A nanobody against an HPr-related protein

The surface this nanobody covered centred on a short helix, where a methionine and a leucine offered hydrophobic footholds. To one side lay a histidine and a valine, and to the other a strand and loops rich in charged and polar residues. The target was an HPr-related protein of the phosphotransferase system, from Eubacteriales.

The target sequence: MKTLTARIKVPEGLHVKPASKIFMEARKYGCRITAFGSERQADCKNIMELLSLEAAFGEELRFEFDGAGEEKAREAFKLLLRET

The starting nanobody: QVQLVESGGGLVQAGDSLRLSCAASGRTSSNPGYGWFRQALGKEREFVAVIFQRRGSIYYTDSVKGRFTISRDNAKNTVYLQMNSLKPEDTAVYYCARADFVPVPGSPGPKMELYWGQGTQVTVSS

Co-folded model of the target and the binder:
Amino acid sequence: MKTLTARIKVPEGLHVKPASKIFMEARKYGCRITAFGSERQADCKNIMELLSLEAAFGEELRFEFDGAGEEKAREAFKLLLRET
Amino acid sequence: QVQLVESGGGLVQAGDSLRLSCAASGRTSSNPGYGWFRQALGKEREFVAVIFQRRGSIYYTDSVKGRFTISRDNAKNTVYLQMNSLKPEDTAVYYCARADFVPVPGSPGPKMELYWGQGTQVTVSS
Repeated sequence: MKTLTARIKVPEGLHVKPASKIFMEARKYGCRITAFGSERQADCKNIMELLSLEAAFGEELRFEFDGAGEEKAREAFKLLLRET
Repeated sequence: QVQLVESGGGLVQAGDSLRLSCAASGRTSSNPGYGWFRQALGKEREFVAVIFQRRGSIYYTDSVKGRFTISRDNAKNTVYLQMNSLKPEDTAVYYCARADFVPVPGSPGPKMELYWGQGTQVTVSS
């Protein structure tokens, strides 16, 4: 299992556009990818779950990557989340 | 059990409006989410709009922003989708969804459970 922590850098928070980028990237990998917010968790392969985090600007999310391709998925998310 | 019944679909002309309703019954939840999804023929079900009670967030897919409005009537356990300026591309079966948040032992937060209605057809002719 690999992990990554990132803060929400979009002023509007984790709205549809950044959530869709996470969702689309997560679907490329076979591992389970879970995002943890302050009060909820989300399967990153499910857009409604990601939006349910209601993550605000500056809020920290912790990602867990577990299974086949977990290191490649983590590295891809590291690059993705630097811009999001 | 949670049961969701959609209504308000039909055949309309481009530019018309429709209002979809989704009546929820059965088990109650303290902080549910509600949403509308749609599935056009030959395509995957796609997100349209969601409303979450916890922080009151409302989200729309880009193609419907400014035309569709999701709202709730808590007293009636009903969620609505007001669809204005309809386009042929909006033709789909529209599904109501309810999200309950269920505690997971040993986990830092609850996990979502989704319930779906049977769907209502919306057809927009040019």

Residues are numbered sequentially along each chain, not by an antibody scheme. Every structure and verdict here came from computation, and no affinity was measured. In each round a script made one swap in the incumbent, the best design so far.

We began with L114Y in CDR3, and the modelled interaction got weaker. The binder's Leu114 had rested against the target's Met48. Tyrosine instead hydrogen-bonded to the target's Asn46 and Glu49, while the binder's Phe47 picked up the target's Ile47. The new polar contacts apparently did not repay the loss of a compact hydrophobic partner for the methionine.

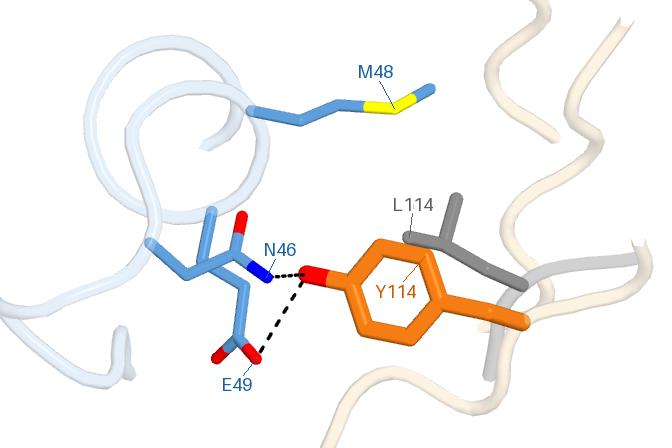
L114Y beside the target's Asn46, Met48 and Glu49, with the old side chain gray, the new one orange and target residues blue. Here and below, any dashes link polar atoms that lie close in one sampled model; a bond that most other predictions lack is treated as absent in the text.

Round two, R55I in CDR2, was predicted to be deleterious. The binder's Arg55 had formed a salt bridge with the target's Glu59 and hydrogen-bonded to the backbone of the target's Glu54. Isoleucine kept its own backbone bond and packing with Glu54, but its side chain could supply neither charge nor a donor, which probably explained the decline.

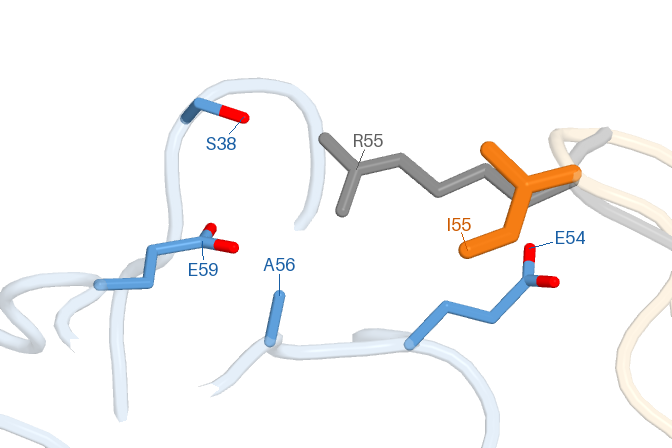
R55I with the target's Ser38, Glu54, Ala56 and Glu59.

With S57I, also in CDR2, the modelled interface deteriorated. The binder's Ser57 had hydrogen-bonded to the target's Glu54 through both its hydroxyl and its backbone. Isoleucine merely leaned on the glutamate, a poor substitute when a carboxylate needs polar partners.

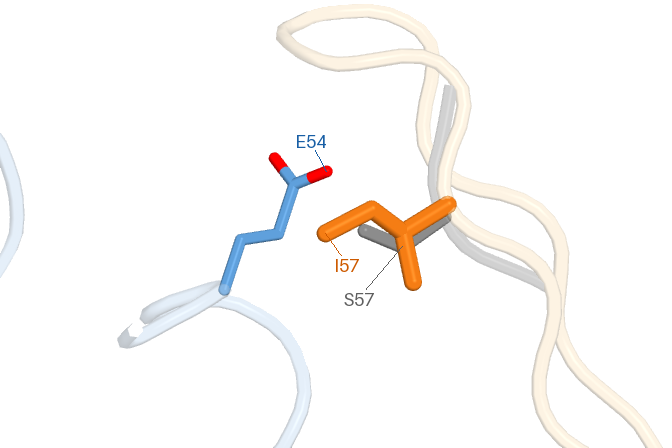
S57I next to the target's Glu54.

S107T in CDR3 was predicted to be neutral. The binder's serine had hydrogen-bonded to the target's Gln41, whereas threonine only grazed it. That bond seemed to be worth little, and the serine stayed.

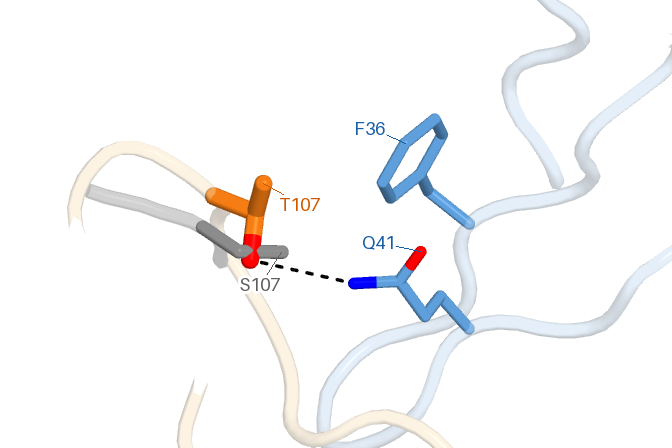
S107T with the target's Phe36 and Gln41.

In round five, N31D left the modelled interaction about the same. This CDR1 position only brushed the target's Arg40, as asparagine or as aspartate. A negative charge near an arginine sounds attractive, but no salt bridge formed.

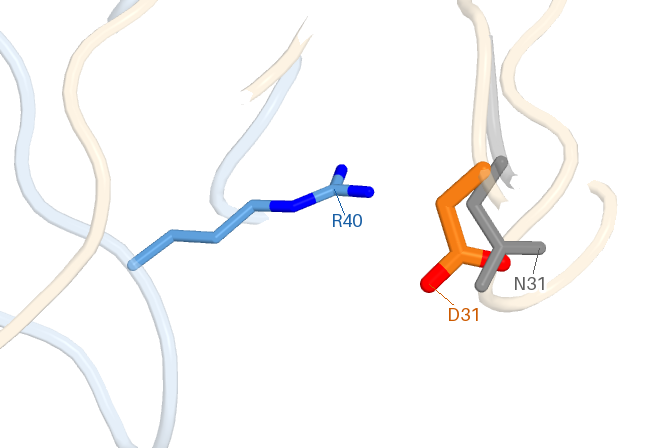
N31D near the target's Arg40.

R55N made the nanobody less likely to bind, by the model. Asparagine still touched the target's Glu54, but the hydrogen bonds to it and the salt bridge to the target's Glu59 disappeared, and the binder's Ser57 lost its backbone bond too. Taken with the isoleucine result, this suggested that the position needed arginine's reach and charge, and that polarity alone was insufficient.

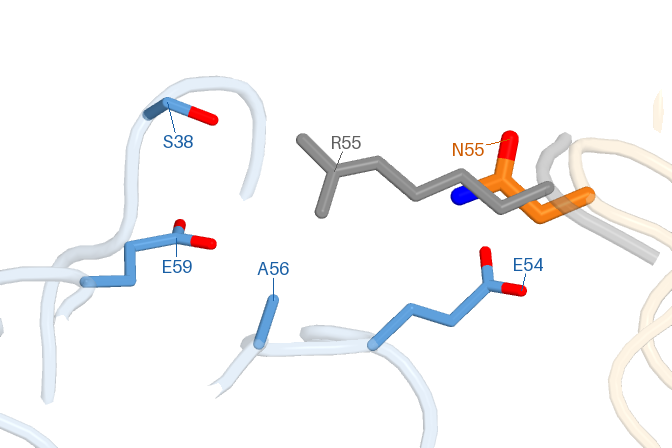
R55N with the target's Ser38, Glu54, Ala56 and Glu59.

Next door, R54H made no real difference to the prediction. The binder's Arg54 had formed salt bridges with the target's Glu39 and Glu54 and bonded to the backbone of Leu53, but it also sat close to the target's positively charged Arg40. Histidine kept the packing on Arg40 and hydrogen-bonded to Glu39, while the binder's Arg55 gained a bond to the target's Ser38. Lost attraction and relieved repulsion may have roughly cancelled.

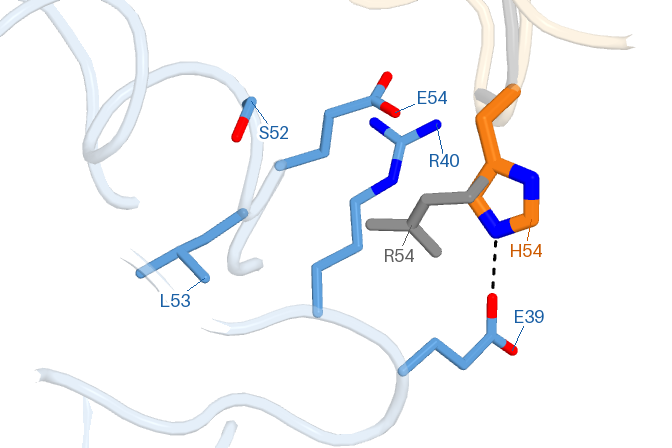
R54H among the target's Glu39, Arg40, Ser52, Leu53 and Glu54.

Round eight, F52D in CDR2, was predicted to be severely deleterious. The binder's Phe52 had lain across the target's Met48, Leu51, Ser52 and Glu54. With aspartate the model found no reliable placement for the nanobody, so new contacts could not be read. Presumably a small anion was ill suited to a hydrophobic patch bordered by a glutamate.

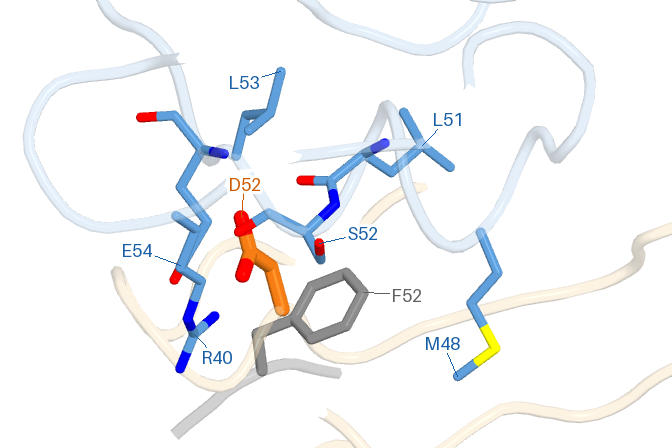
F52D laid onto the earlier design's pose, with the target's Arg40, Met48, Leu51, Ser52, Leu53 and Glu54.

Y59S in CDR2 came out neutral in the model. The binder's tyrosine had covered the target's His15, Val16 and Leu51, and serine reached only Leu51. Meanwhile the binder's Phe47, Val50 and Arg54 gained packing on the target's Ile47, Leu51 and Glu54, respectively, which may have compensated.

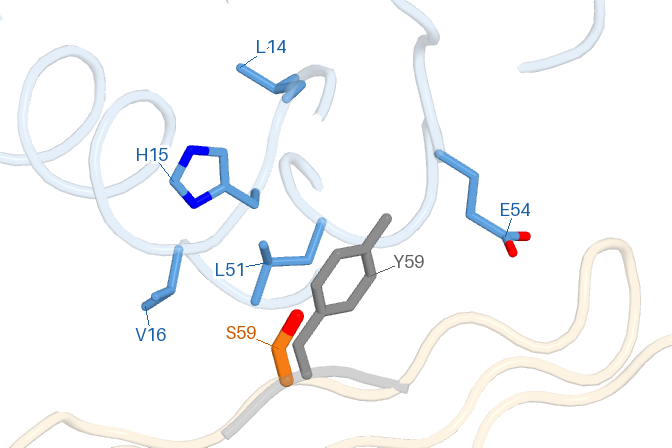
Y59S with the target's Leu14, His15, Val16, Leu51 and Glu54.

In round ten, S57D weakened the modelled interaction. Aspartate kept the backbone bond to the target's Glu54, but replaced the hydroxyl's hydrogen bond with a like charge. The binder's Arg54 made new contacts with that glutamate, yet lost its salt bridge to the target's Glu39, as Arg55 did with Glu59. Both replacements of Ser57 thus pointed to the value of a small donor here.

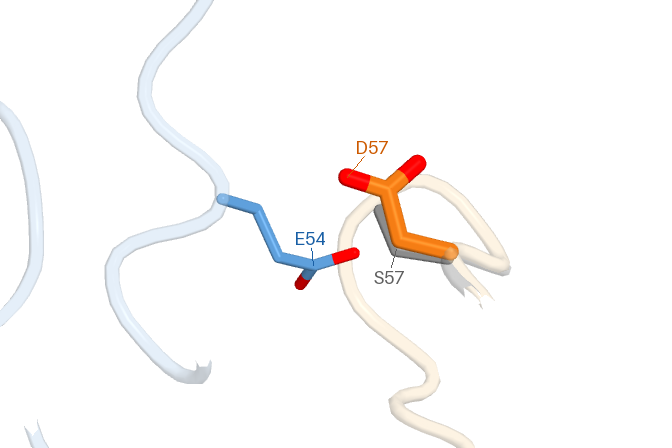
S57D next to the target's Glu54.

With G109Y in CDR3, the modelled interface improved. The binder's glycine had offered just a backbone hydrogen bond to the target's Gln41. Tyrosine spread over the target's Phe36, Glu39, Arg40 and Gln41 and bonded to the backbone of Gly37. The binder's Ser107, Pro108 and Pro110 gave up their contacts, but covering this strand region with a substantial side chain evidently outweighed that. This design became the incumbent.

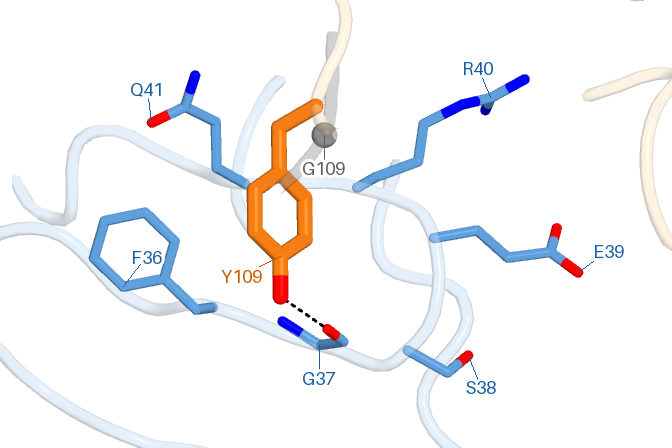
G109Y against the target's Phe36, Gly37, Ser38, Glu39, Arg40 and Gln41.

P110R followed, and the modelled interaction got stronger. The binder's proline had by then hardly reached the target's Glu39 and Gln41, whereas arginine paired with both, backbone to backbone. Proline lacks an amide hydrogen and restricts the chain, so the gain plausibly came from freeing the backbone, and no salt bridge from the new arginine appeared. The binder's Lys111 also settled against Gln41, although Arg54 lost its bridge to Glu39 and Tyr109 its bond to Gly37. The incumbent now carried G109Y+P110R.

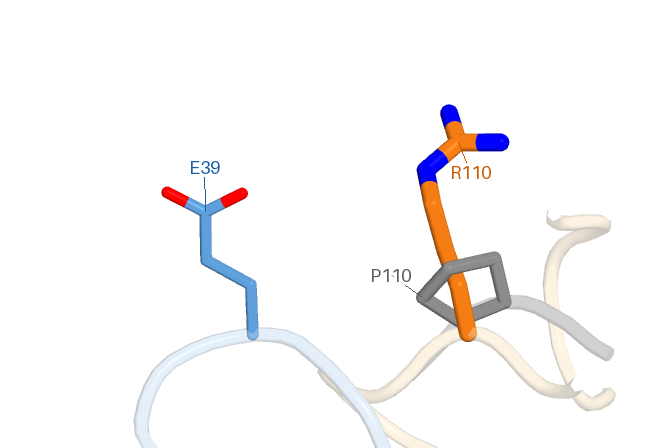
P110R beside the target's Glu39.

Round thirteen, F52S, left the nanobody far less likely to bind, by the model. Of the phenylalanine's partners on the target, serine retained only Glu54, abandoning Met48, Leu51 and Ser52. Contacts shifted elsewhere, including a new bond from the binder's Gln53 to the target's Arg40, without rescuing the design. Since serine is uncharged, the missing ring was probably a major problem with aspartate as well.

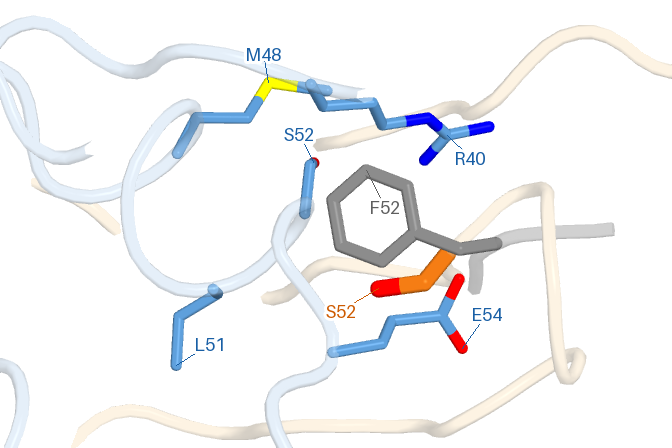
F52S with the target's Arg40, Met48, Leu51, Ser52 and Glu54.

Y109I was predicted to be neutral. Isoleucine lost the target's Phe36 but still lay against Glu39, Arg40 and Gln41, and the binder's Arg54 recovered its salt bridge to Glu39. Bulk seemed to matter more than aromaticity here, and the incumbent kept its tyrosine.

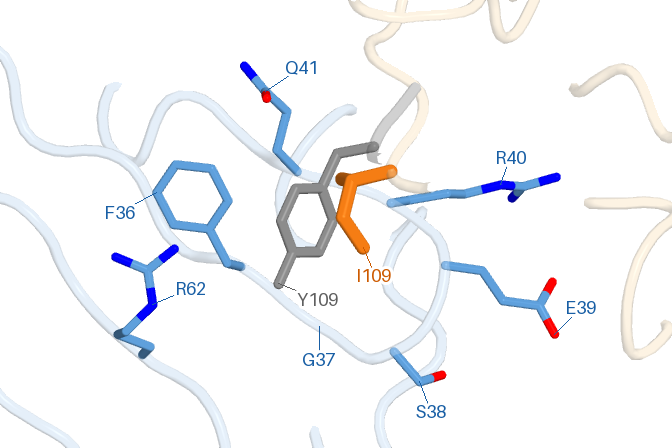
Y109I with the target's Phe36 through Gln41, and Arg62.

After V104I in CDR3, the modelled interface was essentially unchanged. The longer side chain packed against the target's Gln41, which valine had only skimmed, but the binder's Tyr109 lost its contact there. One partner had in effect replaced another.

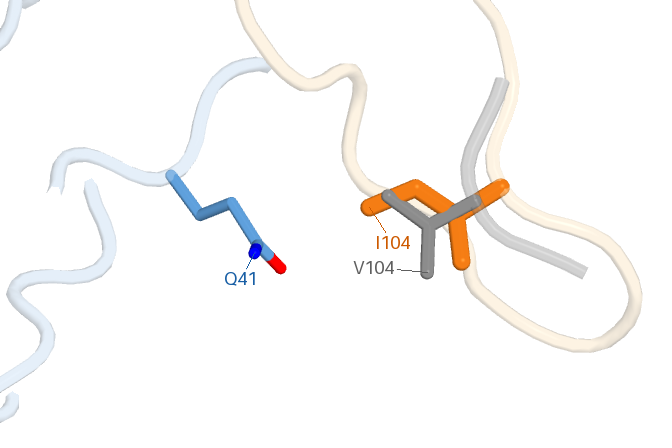
V104I near the target's Gln41.

Y59W also left the prediction level. Tryptophan preserved the tyrosine's contacts with the target's His15, Val16 and Leu51 and added Glu54. Neither shrinking nor enlarging this residue had mattered much, marking it as a tolerant position.

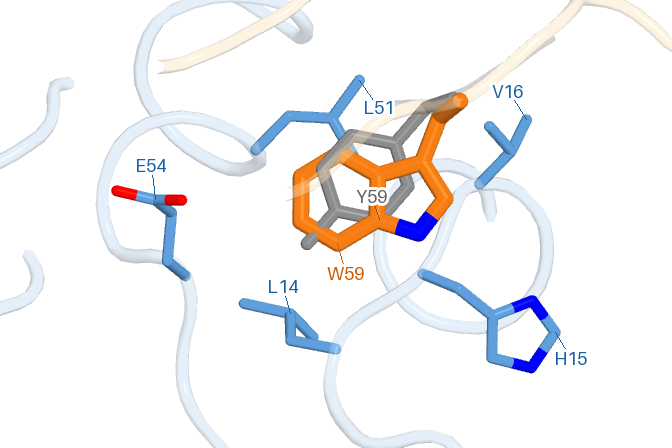
Y59W with the target's Leu14, His15, Val16, Leu51 and Glu54.

M112N in CDR3 was predicted to be beneficial. The binder's methionine had touched the target's Met48 and Glu49. Asparagine stayed against Glu49 and hydrogen-bonded to the target's Ser52, suiting the polar side of the helix. The binder's Phe37 and Phe47 gained the target's Ile47, and its Val50 gained Leu51, while Leu114 left Met48 and Asn31 lost a backbone bond to the target's Arg40. The benefit may have come from this resettling as well as from the new bond, and the swap was kept.

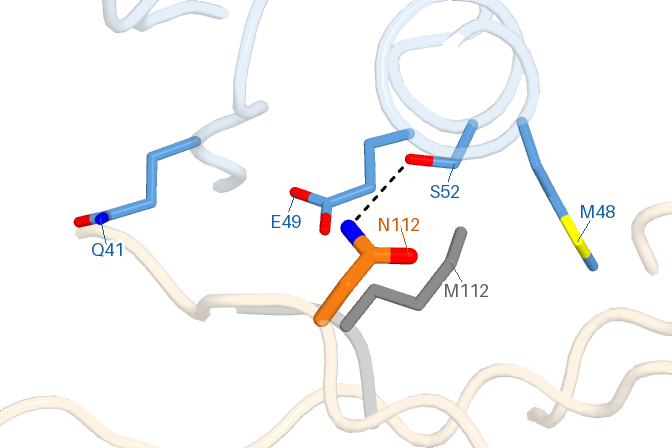
M112N with the target's Gln41, Met48, Glu49 and Ser52.

The best design overall was therefore G109Y+P110R+M112N. Its modelled interaction was far stronger than that of the starting nanobody, and its interface was predicted with confidence.

Its sequence: QVQLVESGGGLVQAGDSLRLSCAASGRTSSNPGYGWFRQALGKEREFVAVIFQRRGSIYYTDSVKGRFTISRDNAKNTVYLQMNSLKPEDTAVYYCARADFVPVPGSPYRKNELYWGQGTQVTVSS

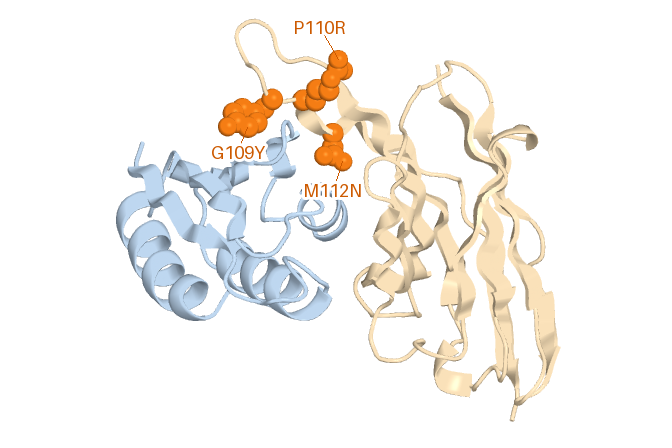
The final complex, with the target pale blue, the binder pale orange and the side chains that differ from the start as orange spheres.

So what did this target want? The predictions favored a hydrophobic cover for its Ile47, Met48 and Leu51, built around the binder's aromatic Phe52 and supported by Phe37, Phe47 and Val50. At its acidic Glu54 and Glu59, they favored a long positive side chain at binder position 55 and a small hydrogen-bond donor at 57. Along its Phe36 to Gln41 stretch, they favored bulk at binder position 109 and a backbone free to pair at 110, and beside its Ser52, a compact polar residue at 112.

Binder positions 31, 54, 59, 104 and 107 tolerated the swaps tried. The things to avoid, by the model, were a small polar or acidic residue at 52, losing the arginine at 55, a branched hydrophobe or an acid at 57, and a tyrosine at 114.